# Nanobody mutations against a LytTR family DNA-binding protein

The target is a LytTR family DNA-binding domain-containing protein from Spirosomataceae.

Target sequence: MKITNNDPEESSLCRSISVHCVNSTISLSPPDITCMEGEGNYTYIYTYSGKKYLVPKTIKNLHTHLNNDDDFIRVHKSYLINTNHIVDYTDVDRTIKMAGGKEVYISRRKSKEINRKLSNVL

Starting nanobody (both chains numbered sequentially): QVQLVETGGGLVQAGGSLRLSCAASGNISGLRNMGWYRQAPGKQRELVAAITFKGGTIYADSVQGRFTISRDNAKNAVYLQMNSLTPEDTAVYFCNAIVFIRSGSRYAYQYWGQGTQVTVSS

Predicted complex (target, then binder):
């Protein structure tokens, strides 16, 4: 499906990850991933191009596959976001808009801590 | 306010190369992602390439292996090296940037350049 990220001039350290979907295996480049959304025992992976993948893995498992890259922040039990791809962020509504169009919400219980983390990235 | 200025467009024969440049100025301390989109007549604007704040790269499938995006953070500039050009690459190329600027409750803004014409003749 997706070919591994081969960008030797810009970043030789950027690697693709392989993710097994039902009846397929896809290769995803971490910079292409904008966010992940939990759906029961499945996770939607959203990408910069707007493509969406449904995989039978938890967000925790997928974050481990990304080597727990700290550009990816868990903002809600249901959402992991790539902070590189935030296009709009409003802390009053606890709303983050990602590249590709997906909106996600920051956890009520963790909102102060997460807002502090996102302000530090900013 | 942020301004994006593209240069390097023009007319080139098929098989040739061009290098596009885009420089950001203004309130750019929070400059994050930069990239290139293109729009051919009668078609929707589409992603060509993007580069994240930390240097991760994203390419459209149609340009993978032929185009290389890079950035110079000291100059706040992004570049697109376009090799092996074909007539299908003919389009207006737009620079894009995401800037994190806290203004009230909003943290992120998206900016576009005016575009530069690339024409690839057969």
């Amino acid at each position: 499906m997706k070919i591994t990220n081969n960008d030797p001039e810009e970043s030789s350290l950027c690697r693709s990850i392989s993710v097994h979907c039902v009846n397929s295996t896809i290769s995803l480049s971490p910079p292409d991933i904008t966010c992940m959304e939990g759906e029961g025992n499945y996770t939607y992976i959203y990408t910069y191009s707007g493509k969406k993948y449904l995989v039978p893995k938890t967000i925790k498992n997928l974050h481990t596959h990304l080597n727990n890259d700290d550009d990816f922040i868990r903002v809600h039990k249901s959402y992991l976001i790539n902070t590189n791809h935030i296009v709009d962020y409003t802390d009053v509504d606890r709303t983050i808009k990602m590249a590709g169009g997906k909106e996600v919400y920051i956890s009520r219980r963790k909102s102060k801590e997460i807002n502090r983390k996102l302000s530090n990235v900013l | 306010q942020v301004q994006l200025v593209e240069t390097g467009g023009g007319l080139v024969q098929a098989g040739g190369s061009l290098r596009l440049s885009c420089a950001a100025s203004g309130n750019i301390s929070g400059l994050r992602n930069m990239g290139w989109y293109r729009q051919a007549p009668g078609k929707q604007r589409e992603l060509v390439a993007a580069i994240t704040f930390k240097g991760g790269t994203i390419y459209a499938d149609s340009v993978q292996g032929r185009f290389t995006i890079s950035r110079d953070n000291a100059k706040n500039a992004v570049y697109l090296q376009m090799n092996s050009l074909t007539p299908e690459d003919t389009a207006v190329y737009f620079c894009n940037a995401i800037v994190f600027i806290r203004s009230g409750s909003r943290y992120a803004y998206q900016y576009w350049g005016q575009g530069t014409q690339v024409t690839v003749s057969s």

All structures and binding effects are predictions drawn from modelled interfaces, not measurements.

## Ile58Met

Ile58Met in the binder's CDR2 performs on a par with the starting design in silico, which remains the baseline. Methionine keeps isoleucine's contacts with target Pro31 and Tyr48 and also reaches His85, while binder Tyr107 loses its hydrogen bond to target Asp91. Either hydrophobic side chain appears to suit this patch.

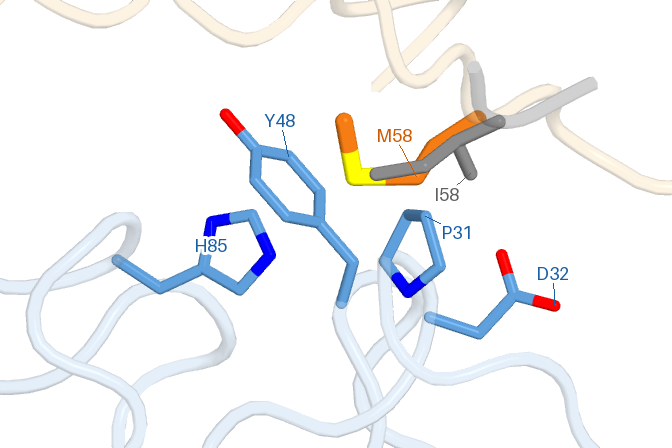
Ile58Met beside target Pro31, Asp32, Tyr48 and His85, with the old side chain gray, the new one orange and target residues blue. These views use one predicted model apiece and draw its polar contacts as dashes; the text goes by what most predictions agree on, which may be fewer bonds.

## Thr52Arg

With Thr52Arg in CDR2, the design underperforms in silico, and the mutation is dropped. Threonine rests against target Asn84, whereas the arginine variant cannot be placed reliably. A long, charged side chain may be hard to accommodate here.

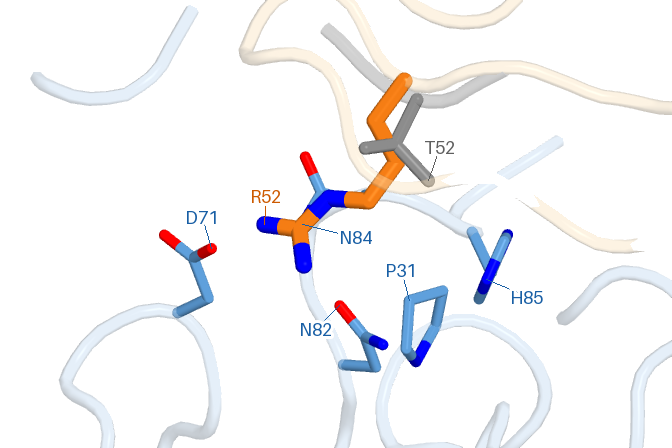
Thr52Arg laid onto the earlier design's pose, with target Pro31, Asp71, Asn82, Asn84 and His85.

## Phe53Leu

Phe53Leu, also in CDR2, makes no clear difference in silico and is not kept. Phenylalanine only grazes target Asn84 and leucine makes no lasting contact, so the ring probably contributes little.

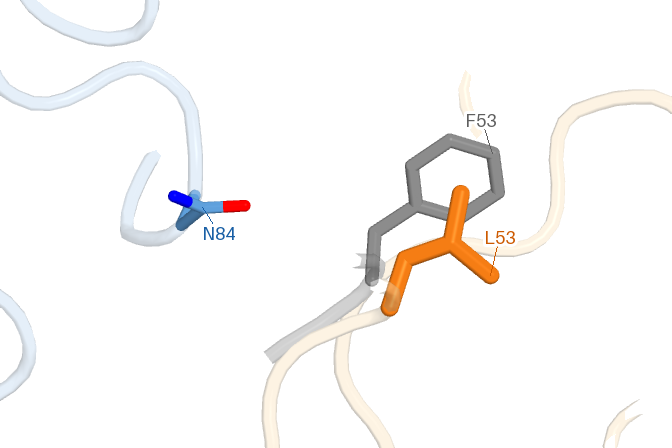
Phe53Leu near target Asn84.

## Phe53His, Ile58Val and Tyr107Trp

Together, Phe53His and Ile58Val in CDR2 and Tyr107Trp in CDR3 outperform the baseline in silico and replace it. His53 forms a hydrogen bond to target Asn84, and Val58 adds target Asp32 to the Pro31 and Tyr48 contacts.

Trp107 preserves tyrosine's backbone pairing and packing with target Tyr89, as well as its contact and hydrogen bond with Asp91. The larger ring gives up target Leu122 but reaches helical Asn115, Leu118 and Ser119, hydrogen bonding to Asn115. Binder Phe100 also loses Leu122. The broader aromatic surface plausibly helps, but this step cannot assign credit to any one mutation.

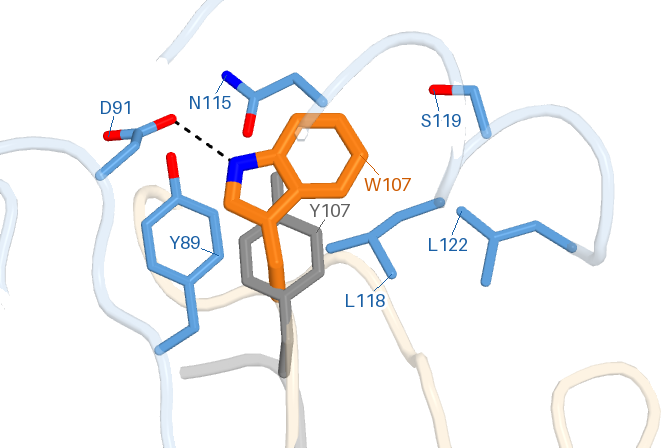
Tyr107Trp with target Tyr89, Asp91, Asn115, Leu118, Ser119 and Leu122.

## Arg106Gln

The CDR3 mutation Arg106Gln matches the baseline in silico and is set aside. Arginine's salt bridge with target Asp88 gives way to hydrogen bonds with Asp88 and Thr90. Among other shifts, binder Arg102 gains a salt bridge to target Asp91 and binder His53 loses its bond to Asn84. A neutral hydrogen-bond donor apparently can stand in for the charge.

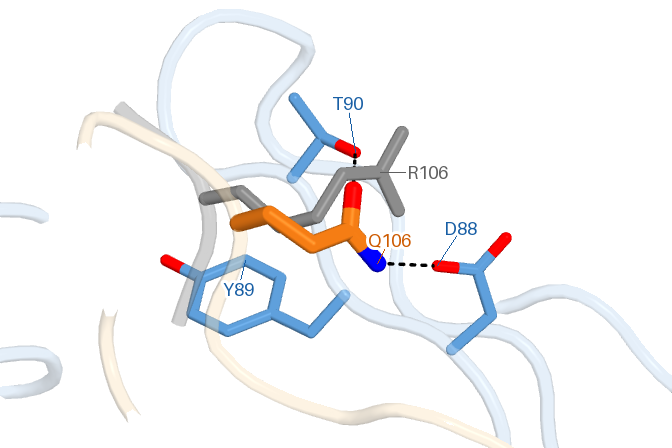
Arg106Gln with target Asp88, Tyr89 and Thr90.

## Gly56Asn

Adding Gly56Asn to CDR2 yields a design that outperforms in silico and becomes the baseline. Glycine scarcely reaches target Pro31, while asparagine has a side chain to lay against it. Elsewhere, binder Arg32 trades packing for a backbone hydrogen bond at target Val121, Leu47 gains target Ser49, and Phe100 regains target Leu122. Binder Tyr37 loses its bond to target Tyr48, and Thr52 leaves Asn84. The gain may reflect both the filled space and this resettling.

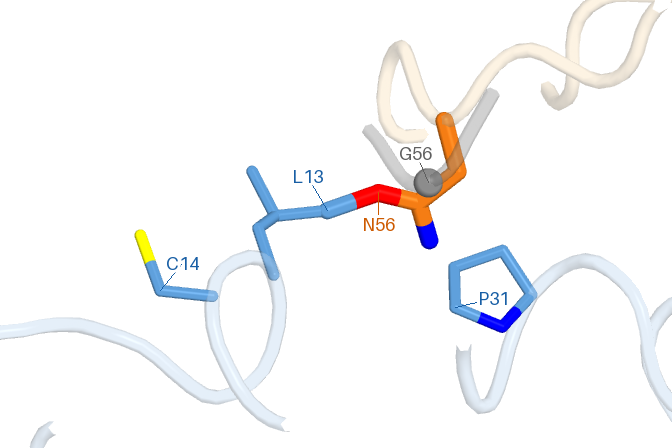
Gly56Asn with target Leu13, Cys14 and Pro31.

## Tyr109Phe

Tyr109Phe in CDR3 outperforms the baseline in silico and is carried forward. The mutation removes a hydroxyl group, but both rings only brush target Val87, so the contacts do not explain the result.

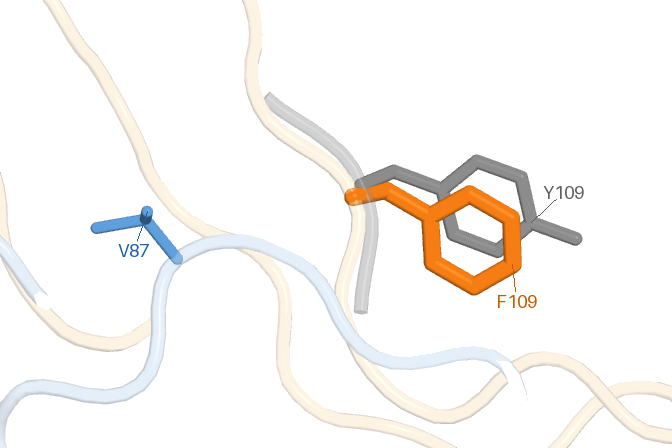
Tyr109Phe near target Val87.

## Val58Ile, Arg106Ser and Trp107Asn

The combination of Val58Ile, Arg106Ser and Trp107Asn underperforms by a wide margin in silico and is discarded. Position 58 stays against target Tyr48, but the pose moves. Asn107 contacts only target Thr90, previously touched by Arg106, abandoning tryptophan's site between Tyr89 and the helix. Ser106 and Ala108 now pair with the backbones of target Asp91 and Tyr89, suggesting that CDR3 has slipped by one residue. Loss of the large ring is a plausible cause, though it is not isolated here.

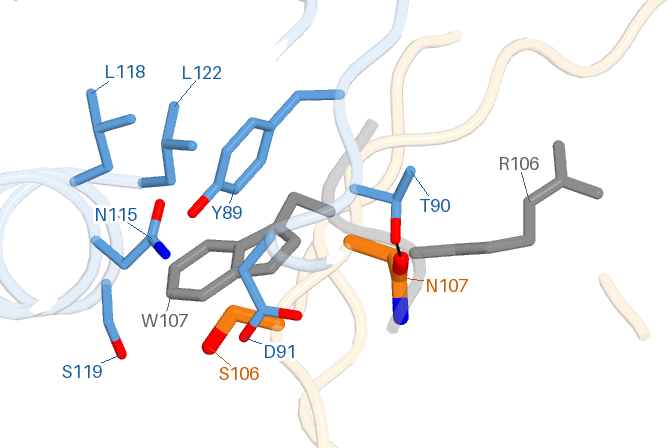
Trp107Asn and Arg106Ser with target Tyr89, Thr90, Asp91, Asn115, Leu118, Ser119 and Leu122.

## Phe100Trp, Trp107Ile and Gln110Trp

This step combines Phe100Trp, Trp107Ile and Gln110Trp in CDR3; it underperforms in silico and is not adopted. Ile107 keeps target Tyr89 and Leu118 but loses Asp91, Asn115 and Ser119. Trp100 exchanges target Ile86 and Leu122 for Thr83 and Val121, while Trp110 lies against target Val87, which glutamine only skimmed, and Ala99. The added bulk may not compensate for the smaller residue at 107, but the effects cannot be separated.

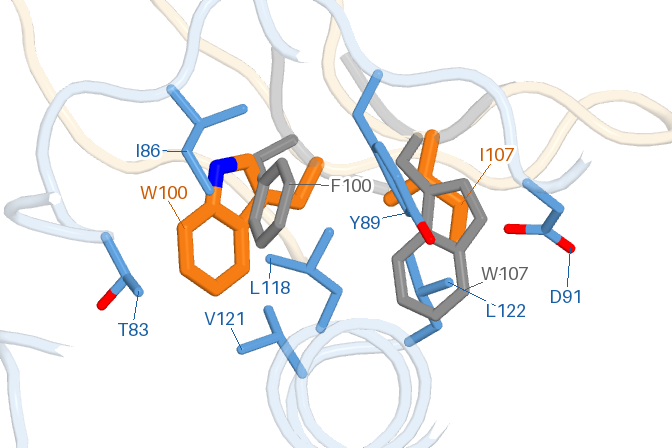
Trp107Ile and Phe100Trp with target Thr83, Ile86, Tyr89, Asp91, Leu118, Val121 and Leu122.

## Arg106Leu

On its own, Arg106Leu underperforms heavily in silico, leaving the baseline in place. Arginine lies against target Thr90, whereas leucine turns to Tyr89 and Leu122 and bonds to Asp91 through its backbone. Binder Trp107 now meets Thr90, Ala108 pairs with the Tyr89 backbone, and Asn33 loses its bonds to target Tyr48 and His85. Leucine may be drawn toward the hydrophobic site that tryptophan uses, pulling the loop out of register.

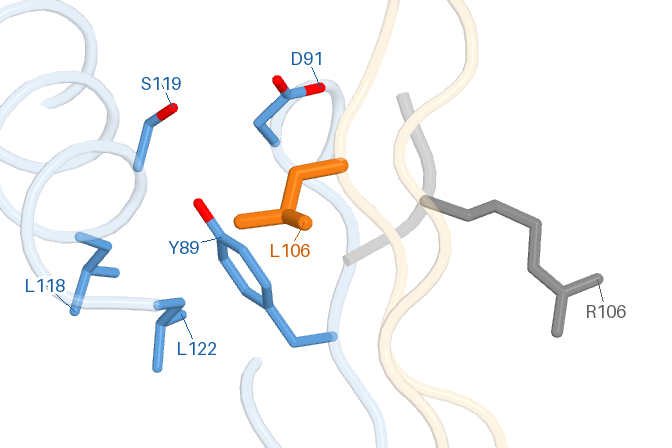
Arg106Leu with target Tyr89, Asp91, Leu118, Ser119 and Leu122, the old binder laid onto the new pose.

## Arg106Asp

Reversing the charge with Arg106Asp underperforms sharply in silico, and arginine stays. The contact with target Thr90 gives way to an uncertain binding arrangement. Since neutral glutamine is tolerated, repulsion from target Asp88 and Asp91 is a likelier reason than loss of positive charge alone.

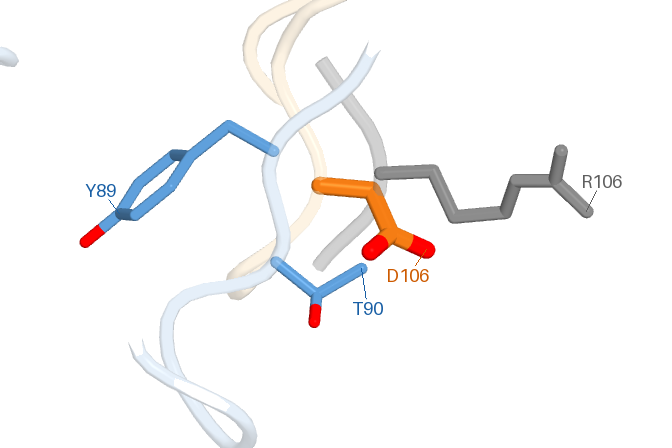
Arg106Asp with target Tyr89 and Thr90.

## Arg32Lys, Thr52Ser and Ala108Tyr

Arg32Lys, Thr52Ser and Ala108Tyr, one in each CDR, together underperform severely in silico and are dropped. In the baseline, Arg32 bonds to the backbone of target Val121, Thr52 grazes His85 and Ala108 sits against Asp88. The variant has no dependable pose. Tyrosine is the largest change in size and may crowd the target loop, but any of the mutations could contribute.

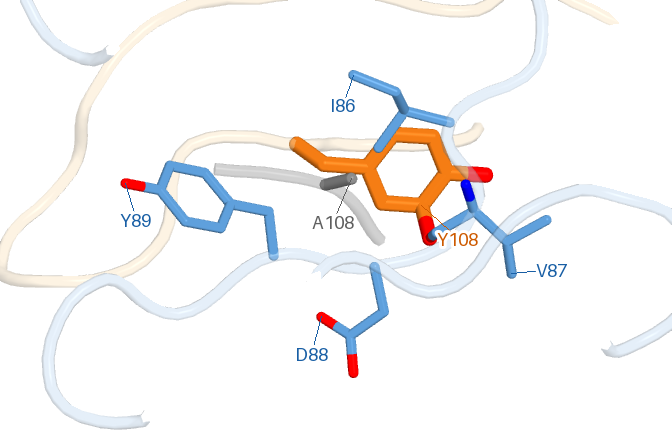
Ala108Tyr with target Ile86, Val87, Asp88 and Tyr89.

## Arg32Asn

The design carrying Arg32Asn in CDR1 outperforms in silico and takes over as the baseline. Arginine's hydrogen bond to the backbone of target Val121 is replaced by one to the backbone of Asn84, which binder Asn33 also engages. A short amide may reinforce that site with less loss of flexibility than a long arginine.

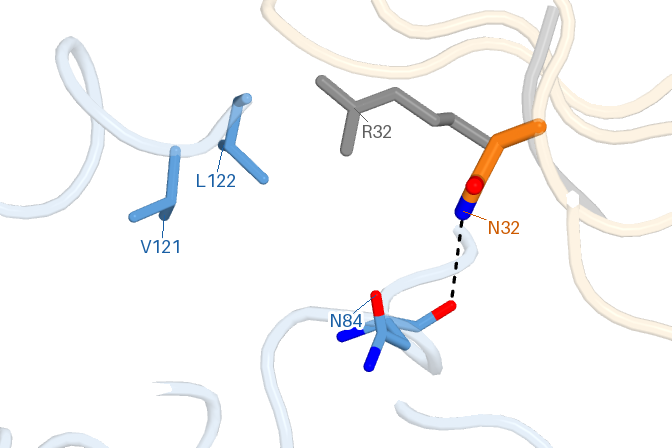
Arg32Asn with target Asn84, Val121 and Leu122.

## Ala108Ile

Ala108Ile in CDR3 greatly underperforms the baseline in silico and is not retained. Alanine touches only target Asp88, while isoleucine spreads across Ile86, Val87, Asp88 and Tyr89. However, binder Asn32 loses its bond to target Asn84, and Asn33 loses those to Tyr48 and His85. The branched side chain may wedge the partners apart, consistent with the earlier variant containing Tyr108.

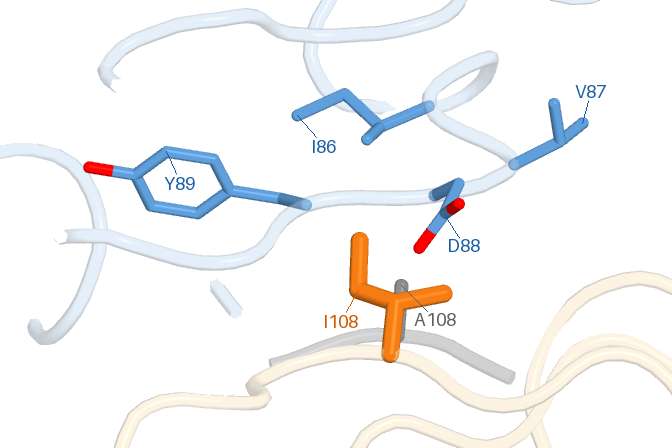
Ala108Ile with target Ile86, Val87, Asp88 and Tyr89.

## Asn33Ser

Shortening a CDR1 side chain with Asn33Ser underperforms in silico, so the baseline stands. Asparagine hydrogen bonds to target Tyr48, His85 and the Asn84 backbone. Serine holds none of these steadily, and binder Val58 loses target Pro31. The hydroxyl probably lacks the reach and the bonding groups to bridge these partners.

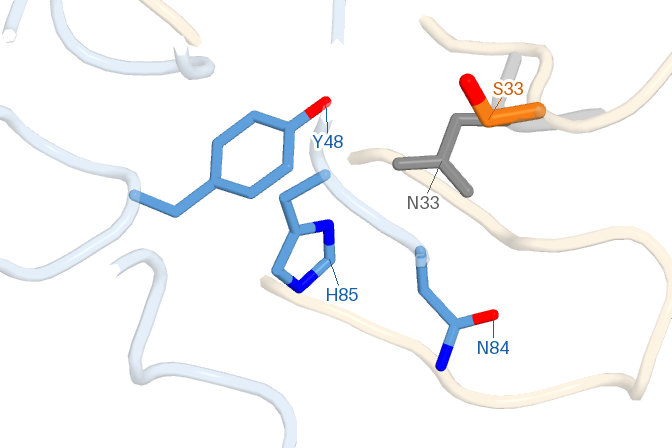
Asn33Ser with target Tyr48, Asn84 and His85.

## Asn33Glu

Asn33Glu underperforms in silico as well and is left out. Glutamate keeps the bonds to target Tyr48 and His85 and leans against Tyr48, but loses the Asn84 backbone. Binder Thr52 and Phe100 gain some packing, while Leu47 and Trp107 lose some. Asparagine's amide can both donate and accept hydrogen bonds, which may be why the longer carboxylate, only an acceptor, cannot replace it.

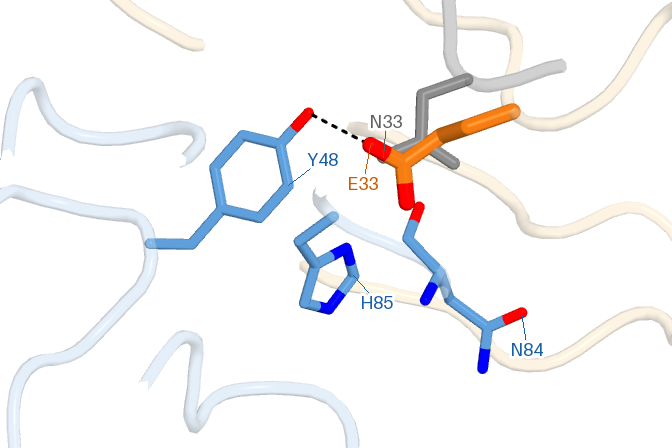
Asn33Glu with target Tyr48, Asn84 and His85.

## Trp107Gly

Removing the side chain with Trp107Gly makes the design underperform drastically in silico, and tryptophan is retained. Its contacts with target Tyr89, Asp91, Asn115, Leu118, Ser119 and Leu122 dwindle to a light touch on Tyr89 and Thr90. The pose shifts, with binder Arg106 and Ala108 pairing with the backbones of target Asp91 and Tyr89. This single mutation supports the ring's role as an anchor, although glycine's flexibility may add to the loss.

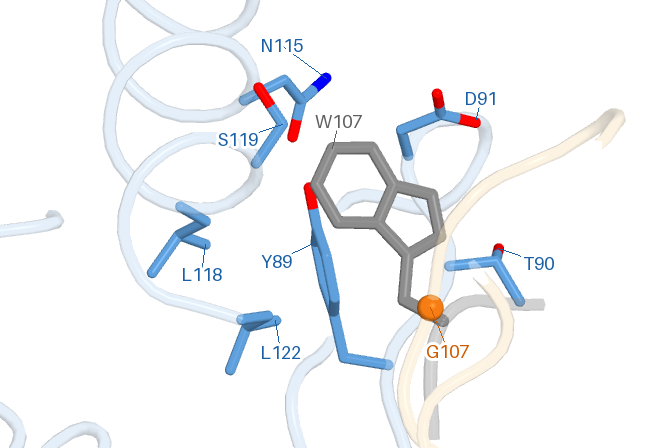
Trp107Gly with target Tyr89, Thr90, Asp91, Asn115, Leu118, Ser119 and Leu122.

## Asn32Arg, Val58His and Arg106Tyr

Applied together, Asn32Arg, Val58His and Arg106Tyr underperform far below the baseline in silico and are not kept. The binder adopts a different pose. Position 32 moves from target Asn84 to Ser119 and Leu122, and position 58 from Pro31 and Tyr48 to Ala99. Tyr106 forfeits the salt bridge to target Asp88 and lies along Asn115, Arg116 and Ser119. Binder Asn33 also loses Tyr48 and His85. Reverting position 32 probably costs something, but the cause of the rearrangement is unresolved.

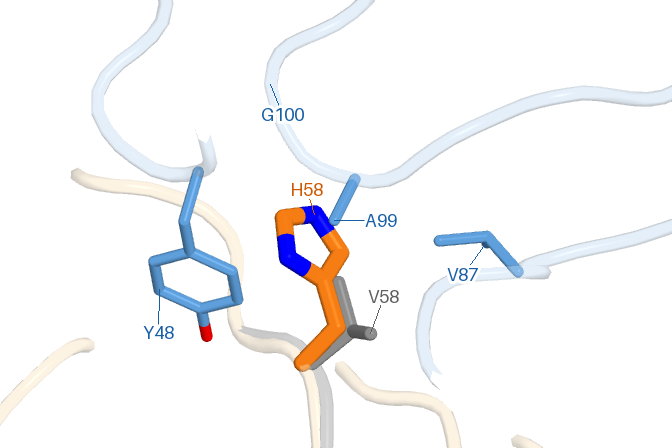
Val58His with target Tyr48, Val87, Ala99 and Gly100, the old binder laid onto the new pose.

## The resulting design

The best design carries Arg32Asn, Phe53His, Gly56Asn, Ile58Val, Tyr107Trp and Tyr109Phe. It far outperforms the starting nanobody in silico, and its interface is predicted with confidence.

Final sequence: QVQLVETGGGLVQAGGSLRLSCAASGNISGLNNMGWYRQAPGKQRELVAAITHKGNTVYADSVQGRFTISRDNAKNAVYLQMNSLTPEDTAVYFCNAIVFIRSGSRWAFQYWGQGTQVTVSS

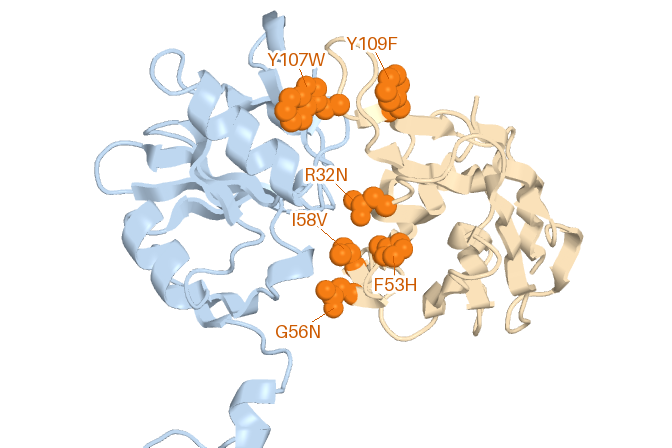
The whole final complex, with the target pale blue, the binder pale orange and side chains that differ from the start as orange spheres.

## What the predictions favor for this target

The predictions favor a CDR3 that runs along the target from Ile86 to Asp91, with binder positions 105 and 107 pairing with its backbone. Position 107 calls for a large aromatic, with tryptophan reaching from target Tyr89 to the helix around Leu118. Beside it, 106 suits arginine or glutamine near target Asp88, and 108 suits a small alanine. Binder Ile98 and Phe100 cover target Val87, Ile86 and Leu122, while Arg102 forms a salt bridge with Asp91. Phenylalanine is preferred to tyrosine at 109, for unclear reasons.

In CDR1, asparagines are favored at both 32 and 33, together bonding to target Tyr48, His85 and the Asn84 backbone. Binder Leu47, Ala50, Asn56 and a hydrophobic residue at 58 cover the target's Pro31 and Tyr48 patch, and framework Asp61 pairs with target Lys51.

The modelled results argue against shrinking binder position 107, enlarging 108, placing leucine or aspartate at 106, putting arginine at 52, or replacing Asn33 with serine or glutamate. Extra local contacts are not favored when they cost the CDR1 hydrogen bonds or move CDR3 out of register.